# Substitutions in a minibinder against a metallo-beta-lactamase domain protein

The target is a metallo-beta-lactamase domain-containing protein from Bacteroidota.

Target sequence: MIKVEKFVVNPLGENSYILYDETGDCIFIDPGFYYEEEHQEIKDYVRENNLTPVKITNTHCHFDHIMGVEFVRNEFKIPFYAHAADVFWVEKAVAQGQMFGFEMNEVAPADAFLLEHEFVEFGNSRLQIIHVPGHSPGHVVFYGEKDKILIAGDVLFYGSIGRTDLPGGNYETLISNIKNKLFVLPDDTTVFCGHGPETKIGFEKRTNPFLI

Starting binder sequence: MSKDSPHEVLDIKILKFDEKRGHVLVDYTVKIGDKEFLYRAFYNLKLNVLYLISANRNQAIEVAEFLKKIFK

The predicted pose of the binder on its target:
Amino acid sequence: MIKVEKFVVNPLGENSYILYDETGDCIFIDPGFYYEEEHQEIKDYVRENNLTPVKITNTHCHFDHIMGVEFVRNEFKIPFYAHAADVFWVEKAVAQGQMFGFEMNEVAPADAFLLEHEFVEFGNSRLQIIHVPGHSPGHVVFYGEKDKILIAGDVLFYGSIGRTDLPGGNYETLISNIKNKLFVLPDDTTVFCGHGPETKIGFEKRTNPFLI
Amino acid sequence: MSKDSPHEVLDIKILKFDEKRGHVLVDYTVKIGDKEFLYRAFYNLKLNVLYLISANRNQAIEVAEFLKKIFK
């Protein structure tokens, strides 16, 4: 059974996740740890829970979701995975952050690419990779069928959706992909978002004003 | 006779305020017709820049002007 631990970090209130199972193997999803106290919290959490980090795997690569990648990568000596279509966002991270007043170090290129129809594996657990462009061109979501969880990044929020006006974004594409790829999942699937509170597929399907 | 639906910014909720750094994170609700839309945004008071987190609407400019009045 996958445990989902959420950390609300950096000034944009980005949700970073550690997922782990009974083996203690864990993955990081969208590490946005920016401040030193946020870095320290993560080091303490991993140690105190006897976790073994095995990889970083991102839903997408906008700057607030990769602020912590180099920290996690170097602290735990683990690889960084992302979809190839978001490579340009990794390259632009410093410039994007600077525009809004954030000093960032460069993020080294992803060590490997996420491929649709493959799985992210850790311990005895796996998550299906689903390509859901619209917010960014390389946006993926991670679906755990057994655990009824979806790590959705900035595709679907409680009562809202991700922006589509940054380079590589497209409104009609995002709407279509949510309806055709996410709303077909079981209604009781818990959605862990990139910002804000969690939600459910069935709830958003019935009530989300952007989608009804 | 087709006009743009009027909009109204209903509720601006400050989720996080870092006074030292000038960072504001907000939720705000916009009524357009009979629907209410929830948005989230980040504002840097020192640079006077706004970053949208949720779907983009022109209403974010109104929120930025409101925040400038409150925190100036």

All structures and binding effects described here come from computation, not from measurement.

## L25F

What happens when Leu25, on the binder's second strand, becomes phenylalanine?

L25F is predicted to be strongly damaging relative to the starting design. Leucine rests against target Leu12, and the ring reaches target Pro11 as well. A few contacts appear elsewhere, but binder Phe37 and Tyr39 both leave target Phe210, and binder Leu38 loses its backbone hydrogen bond to target Ser160. The extra bulk may shift the binder enough to loosen its third strand from the target.

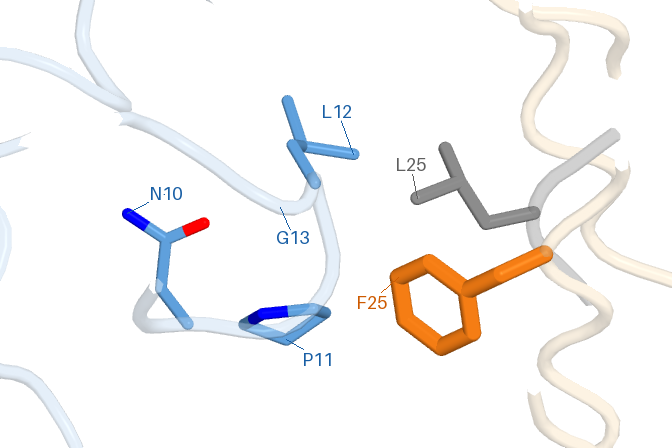
L25F, with the old side chain in gray, the new one in orange, and target Asn10, Pro11, Leu12 and Gly13 in blue. Throughout, dashed lines are the polar contacts of just the one model drawn; some don't hold up in repeat predictions, and the text doesn't count them.

## L38S

How does serine fare in place of Leu38, on the binder's third strand?

L38S is predicted to be tolerated, and the starting design remains the running best. Either residue hydrogen-bonds to target Ser160 through its backbone, which probably explains why a small polar side chain can replace a hydrophobic one.

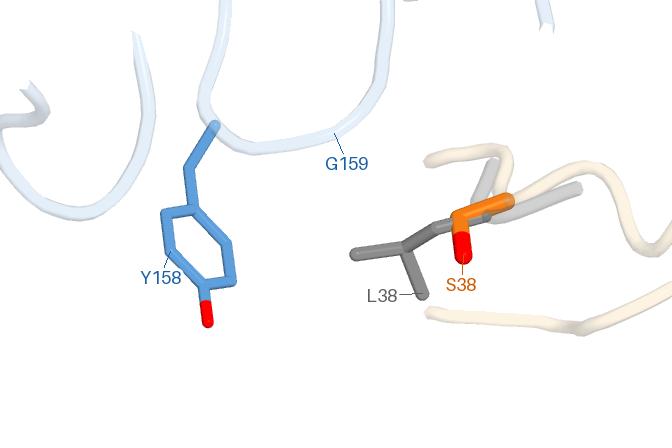
L38S beside target Tyr158 and Gly159.

## L50F

What does phenylalanine do in place of Leu50, on the binder's fourth strand?

L50F is computed to be neutral and is not carried forward. Leucine only grazes target Phe100, and so does the ring, so the added hydrophobic surface seems to go unused.

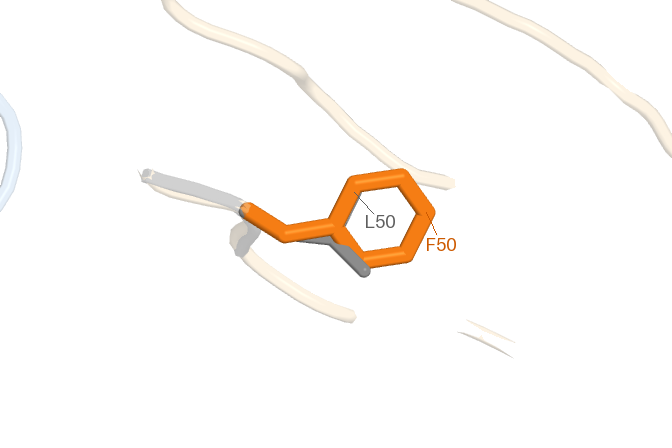
L50F, with no target residue near enough to be shown.

## F42L

What follows from exchanging the binder's third-strand Phe42 for leucine?

The predicted effect of F42L is negative, so the running best keeps phenylalanine. Both side chains lie against target Pro11, Leu12 and Phe102, and the contacts alone do not explain the difference. A broad, flat ring may cover this nonpolar patch more fully than a smaller branched chain.

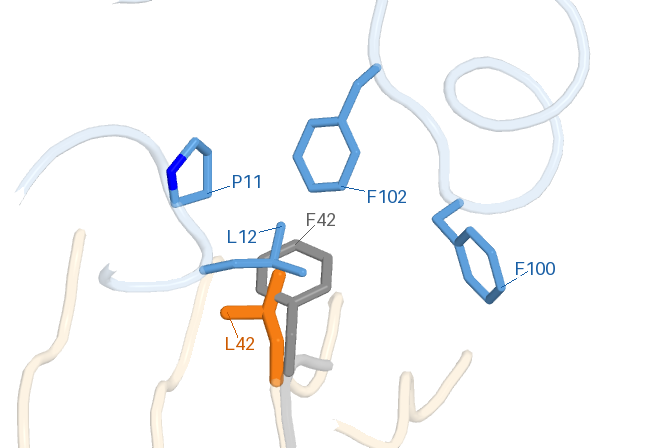
F42L among target Pro11, Leu12, Phe100 and Phe102.

## Y51R

How does the binder respond to arginine in place of Tyr51, on its fourth strand?

Y51R is predicted to be tolerated, without displacing the running best. Tyrosine touches target Leu12, Phe63 and Phe100. Arginine keeps the two phenylalanines, gives up Leu12 and brings its positive charge near target Arg163. Its long side chain may pack well enough against the rings for these drawbacks to matter little.

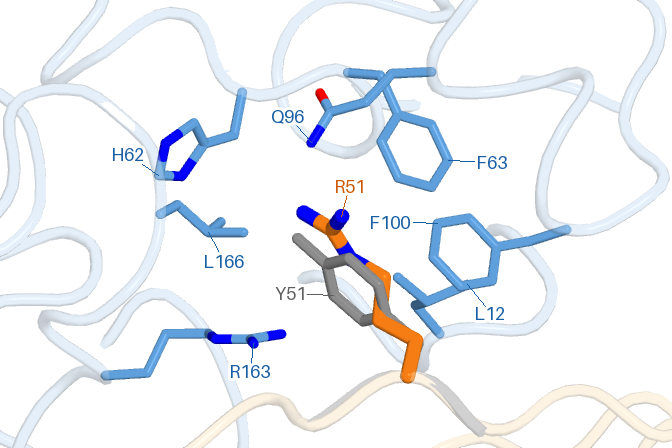
Y51R with nearby target residues, including Leu12, Phe63, Phe100 and Arg163.

## Y51L

And what if binder Tyr51 becomes leucine?

Y51L is computed to be neutral, so tyrosine stays. Leucine meets the same target residues, Leu12, Phe63 and Phe100, while binder Ile53 loses contact with target Phe157. Together, the two mutants suggest that this position can do without a ring or a hydroxyl while it still reaches the target's two phenylalanines.

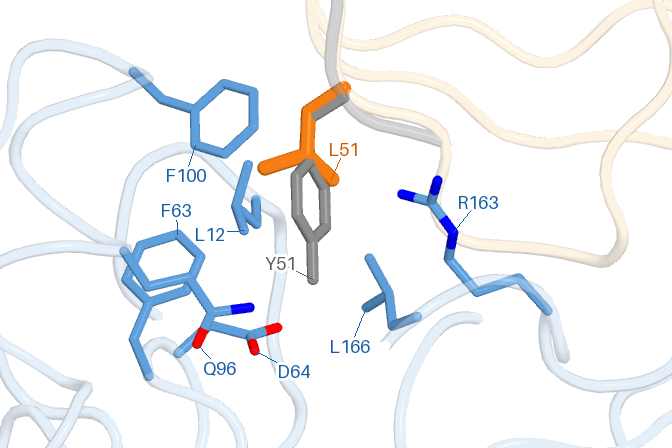
Y51L amid target residues that include Leu12, Phe63 and Phe100.

## E36D

What comes of shortening Glu36, on the binder's third strand, to aspartate?

E36D makes essentially no predicted difference and is not kept. Both acidic residues only brush target Pro209, so removing a methylene group while keeping the charge probably changes little at the interface.

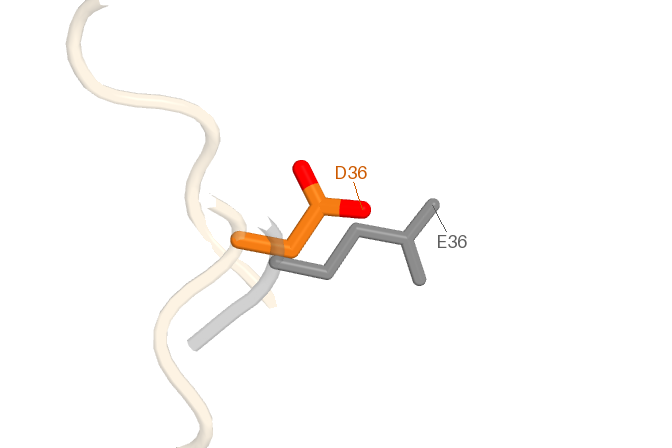
E36D, with no target residue within drawing distance.

## Y39F

What is the effect of turning Tyr39, on the binder's third strand, into phenylalanine?

Y39F is computed to be favorable, and this mutant becomes the running best. The ring sits against target Phe210 with or without its hydroxyl. Elsewhere, binder Ala55 gains contact with target Arg163, binder Arg57 comes near that same positive charge, and binder Ser54 leaves target Phe157. These mixed shifts offer no clear explanation, though a less polar ring may suit the surroundings of Phe210, since a hydroxyl is costly to bury without a partner.

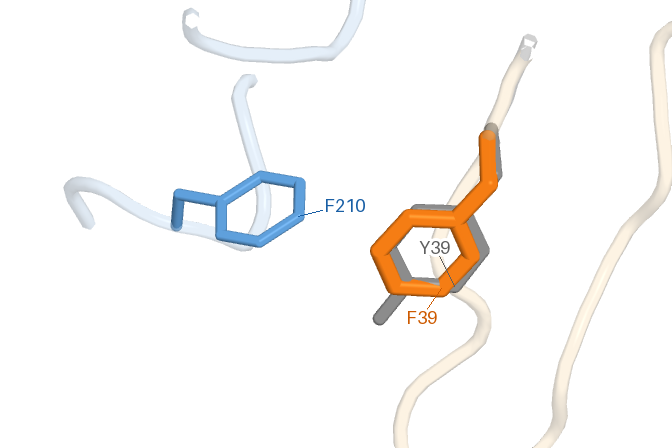
Y39F next to target Phe210.

## R21V

With Y39F in place, how does valine compare with Arg21 in a binder loop?

R21V is computed to be unfavorable, and arginine is retained. Arginine lies against target Tyr35, whereas valine makes no lasting contact with the target. The short side chain probably cannot span the distance to that ring.

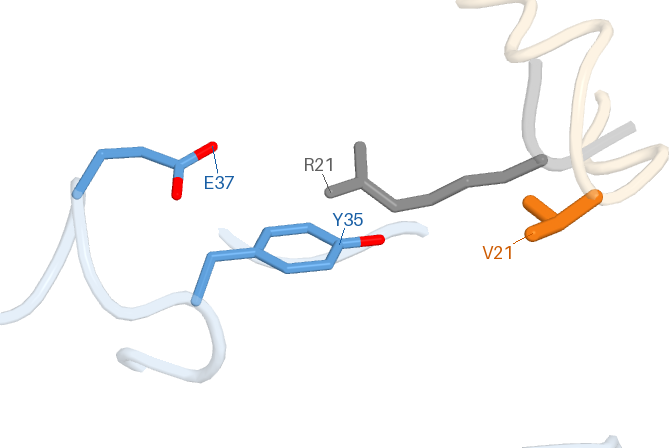
R21V with target Tyr35 and Glu37.

## L52Y

What happens if tyrosine replaces Leu52 on the binder's fourth strand?

L52Y is predicted to be damaging compared with the running best. Leucine touches target Arg163 and forms a backbone hydrogen bond to it. Tyrosine keeps both interactions, adds hydrogen bonds to target Arg163 and Asp165, and leans on Asp165. Binder Arg57 also moves away from the like charge of Arg163. The contacts do not account for the setback, although the new bonds might not repay the cost of stripping water from charged groups.

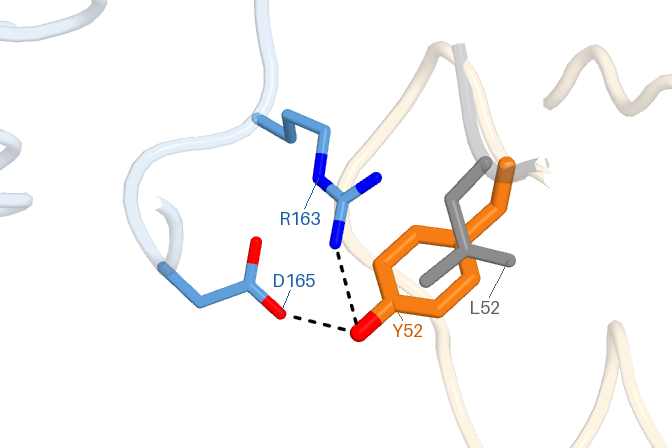
L52Y alongside target Arg163 and Asp165.

## H7Y

How does the design fare when His7, in a loop near the binder's N-terminus, becomes tyrosine?

H7Y is predicted to be advantageous and joins Y39F in the running best. Neither residue has a persistent contact with the target, so the effect is presumably indirect, perhaps through the binder's own shape.

Elsewhere, binder Arg21 gains a hydrogen bond to target Tyr35, binder Lys35 settles against target Pro209, and binder Ile53 trades target Phe157 for target Leu12. Binder Leu52 and Ala55 stop packing against target Arg163.

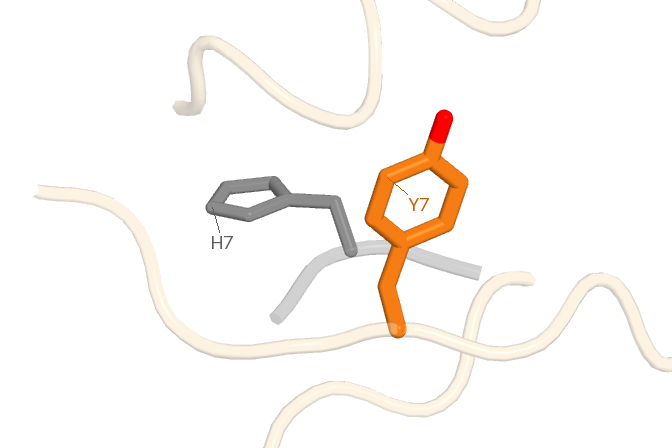
H7Y, with no target residue close enough to appear.

## V49I

What does isoleucine do in place of Val49, on the binder's fourth strand?

The predicted effect of V49I is negative, and valine stays. Both residues contact target Phe100. In the mutant, binder Ala55 gains a backbone hydrogen bond with target Ile161 and touches target Phe210. However, binder Ile53 leaves target Leu12, and binder Asn56 loses its hydrogen bonds to the backbone of target Gly162 and Thr164. One extra carbon may nudge the strand enough to reseat the loop that follows it.

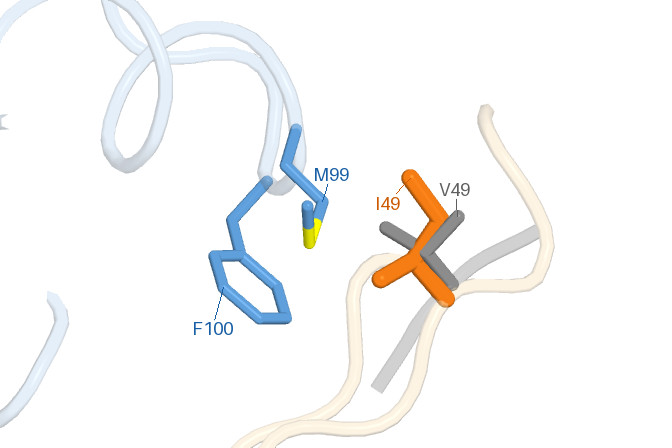
V49I near target Met99 and Phe100.

## R40Y

What results from replacing the binder's third-strand Arg40 with tyrosine?

R40Y is computed to be strongly unfavorable against the running best. Arginine only skims target His195, Gly196 and Pro197, while tyrosine presses on target Phe157 and hydrogen-bonds to the backbone of target Tyr158. Meanwhile, binder Ile53 switches from target Leu12 to Phe157, and binder Lys35 loses both its hydrogen bond and its packing with target Pro209. Making room for the ring appears to cost more elsewhere than it gains locally.

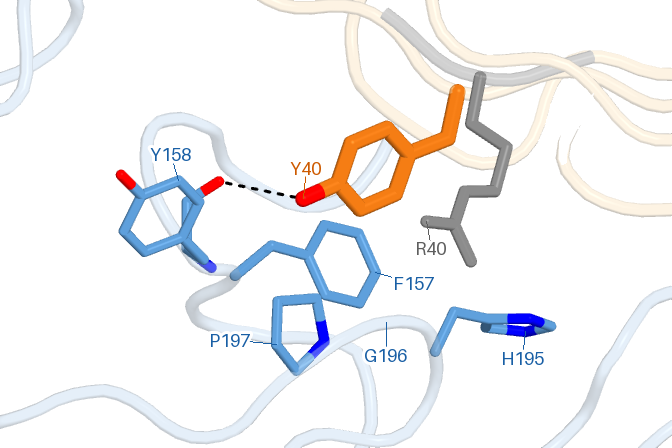
R40Y with target Phe157, Tyr158, His195, Gly196 and Pro197.

## H23W

How does tryptophan compare with His23 on the binder's second strand?

H23W is predicted to be damaging, so histidine remains. Histidine rests on target Pro11, and the larger indole extends to target Phe102 too. Binder Lys16 gains a hydrogen bond to the backbone of target Asn10, and binder Leu52 again packs against target Arg163. Yet binder Arg21 loses its hold on target Tyr35, and binder Ile53 moves from target Leu12 to Phe157. As with L25F, added bulk beside Pro11 may disturb the fit farther away.

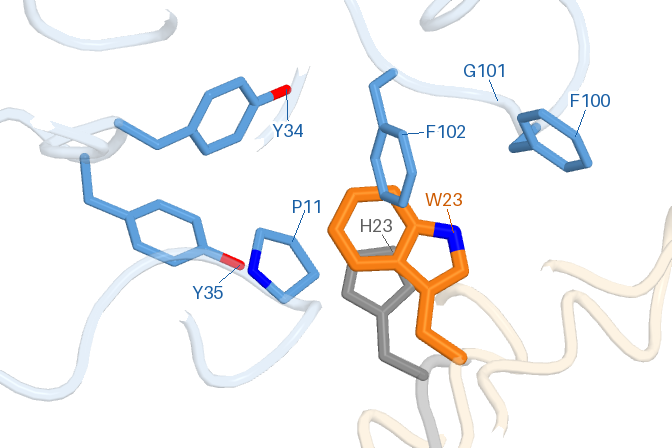
H23W with surrounding target residues, including Pro11, Tyr35 and Phe102.

## L50K

What happens when the binder's fourth-strand Leu50 becomes lysine?

L50K is computed to be unfavorable and is not kept. Lysine, like leucine, hardly reaches target Phe100. Farther off, binder Arg21 loses its hydrogen bond to target Tyr35, binder Ile53 exchanges target Leu12 for Phe157, and binder Asn56 loses its bond to the backbone of target Gly162. Since phenylalanine is tolerated here in the starting design, a hydrophobic residue may help support the binder's own structure.

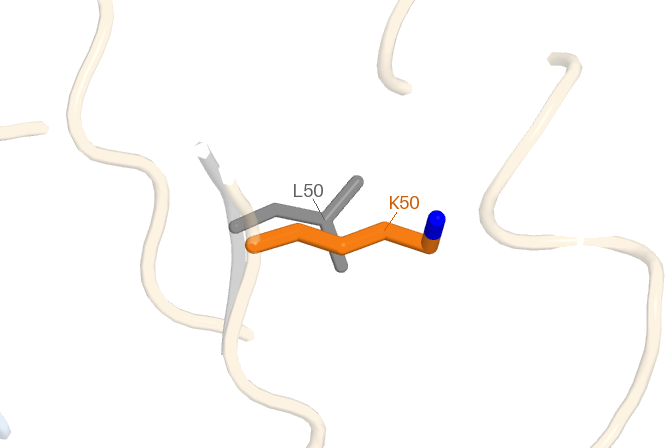
L50K, with no target residue near enough to draw.

## The overall best design

Which design comes out ahead?

The mutant carrying Y39F and H7Y is computed to be far more favorable than the starting design, and its interface is predicted with confidence.

Final binder sequence: MSKDSPYEVLDIKILKFDEKRGHVLVDYTVKIGDKEFLFRAFYNLKLNVLYLISANRNQAIEVAEFLKKIFK

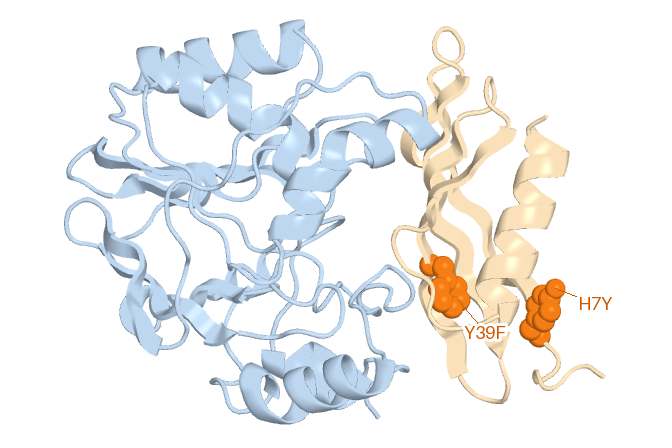
The final complex, with the target in pale blue, the binder in pale orange, and the Y39F and H7Y side chains as orange spheres.

## What this target wants from a binder

Which features do the predictions favor?

They favor well-fitted cover for two hydrophobic patches. On the first, formed by target Pro11, Leu12, Phe63, Phe100 and Phe102, they prefer an aromatic ring at binder position 42 and the modest sizes of binder His23, Leu25 and Val49. Binder position 51 accepts tyrosine, leucine or arginine. The second patch, target Pro209 and Phe210, is met by binder Lys35, Phe37 and Phe39, with phenylalanine preferred over tyrosine at 39.

The modelled interface also holds the target loop from Ser160 to Thr164 with hydrogen bonds from binder Asn56 and the backbones of binder Leu38 and Leu52. Position 38 accepts serine, while 52 does better with leucine than tyrosine. The predictions also favor the reach of binder Arg21 toward target Tyr35 and, among binder positions with little or no target contact, tyrosine at 7 and a hydrophobic residue at 50.

They disfavor the bulkier residues tried at binder positions 23, 25 and 49, as well as tyrosine at 40 and lysine at 50. Each of these costs contacts elsewhere, often the one between binder Ile53 and target Leu12. Overall, the predictions favor preserving the fit across the whole interface over adding contacts at one spot.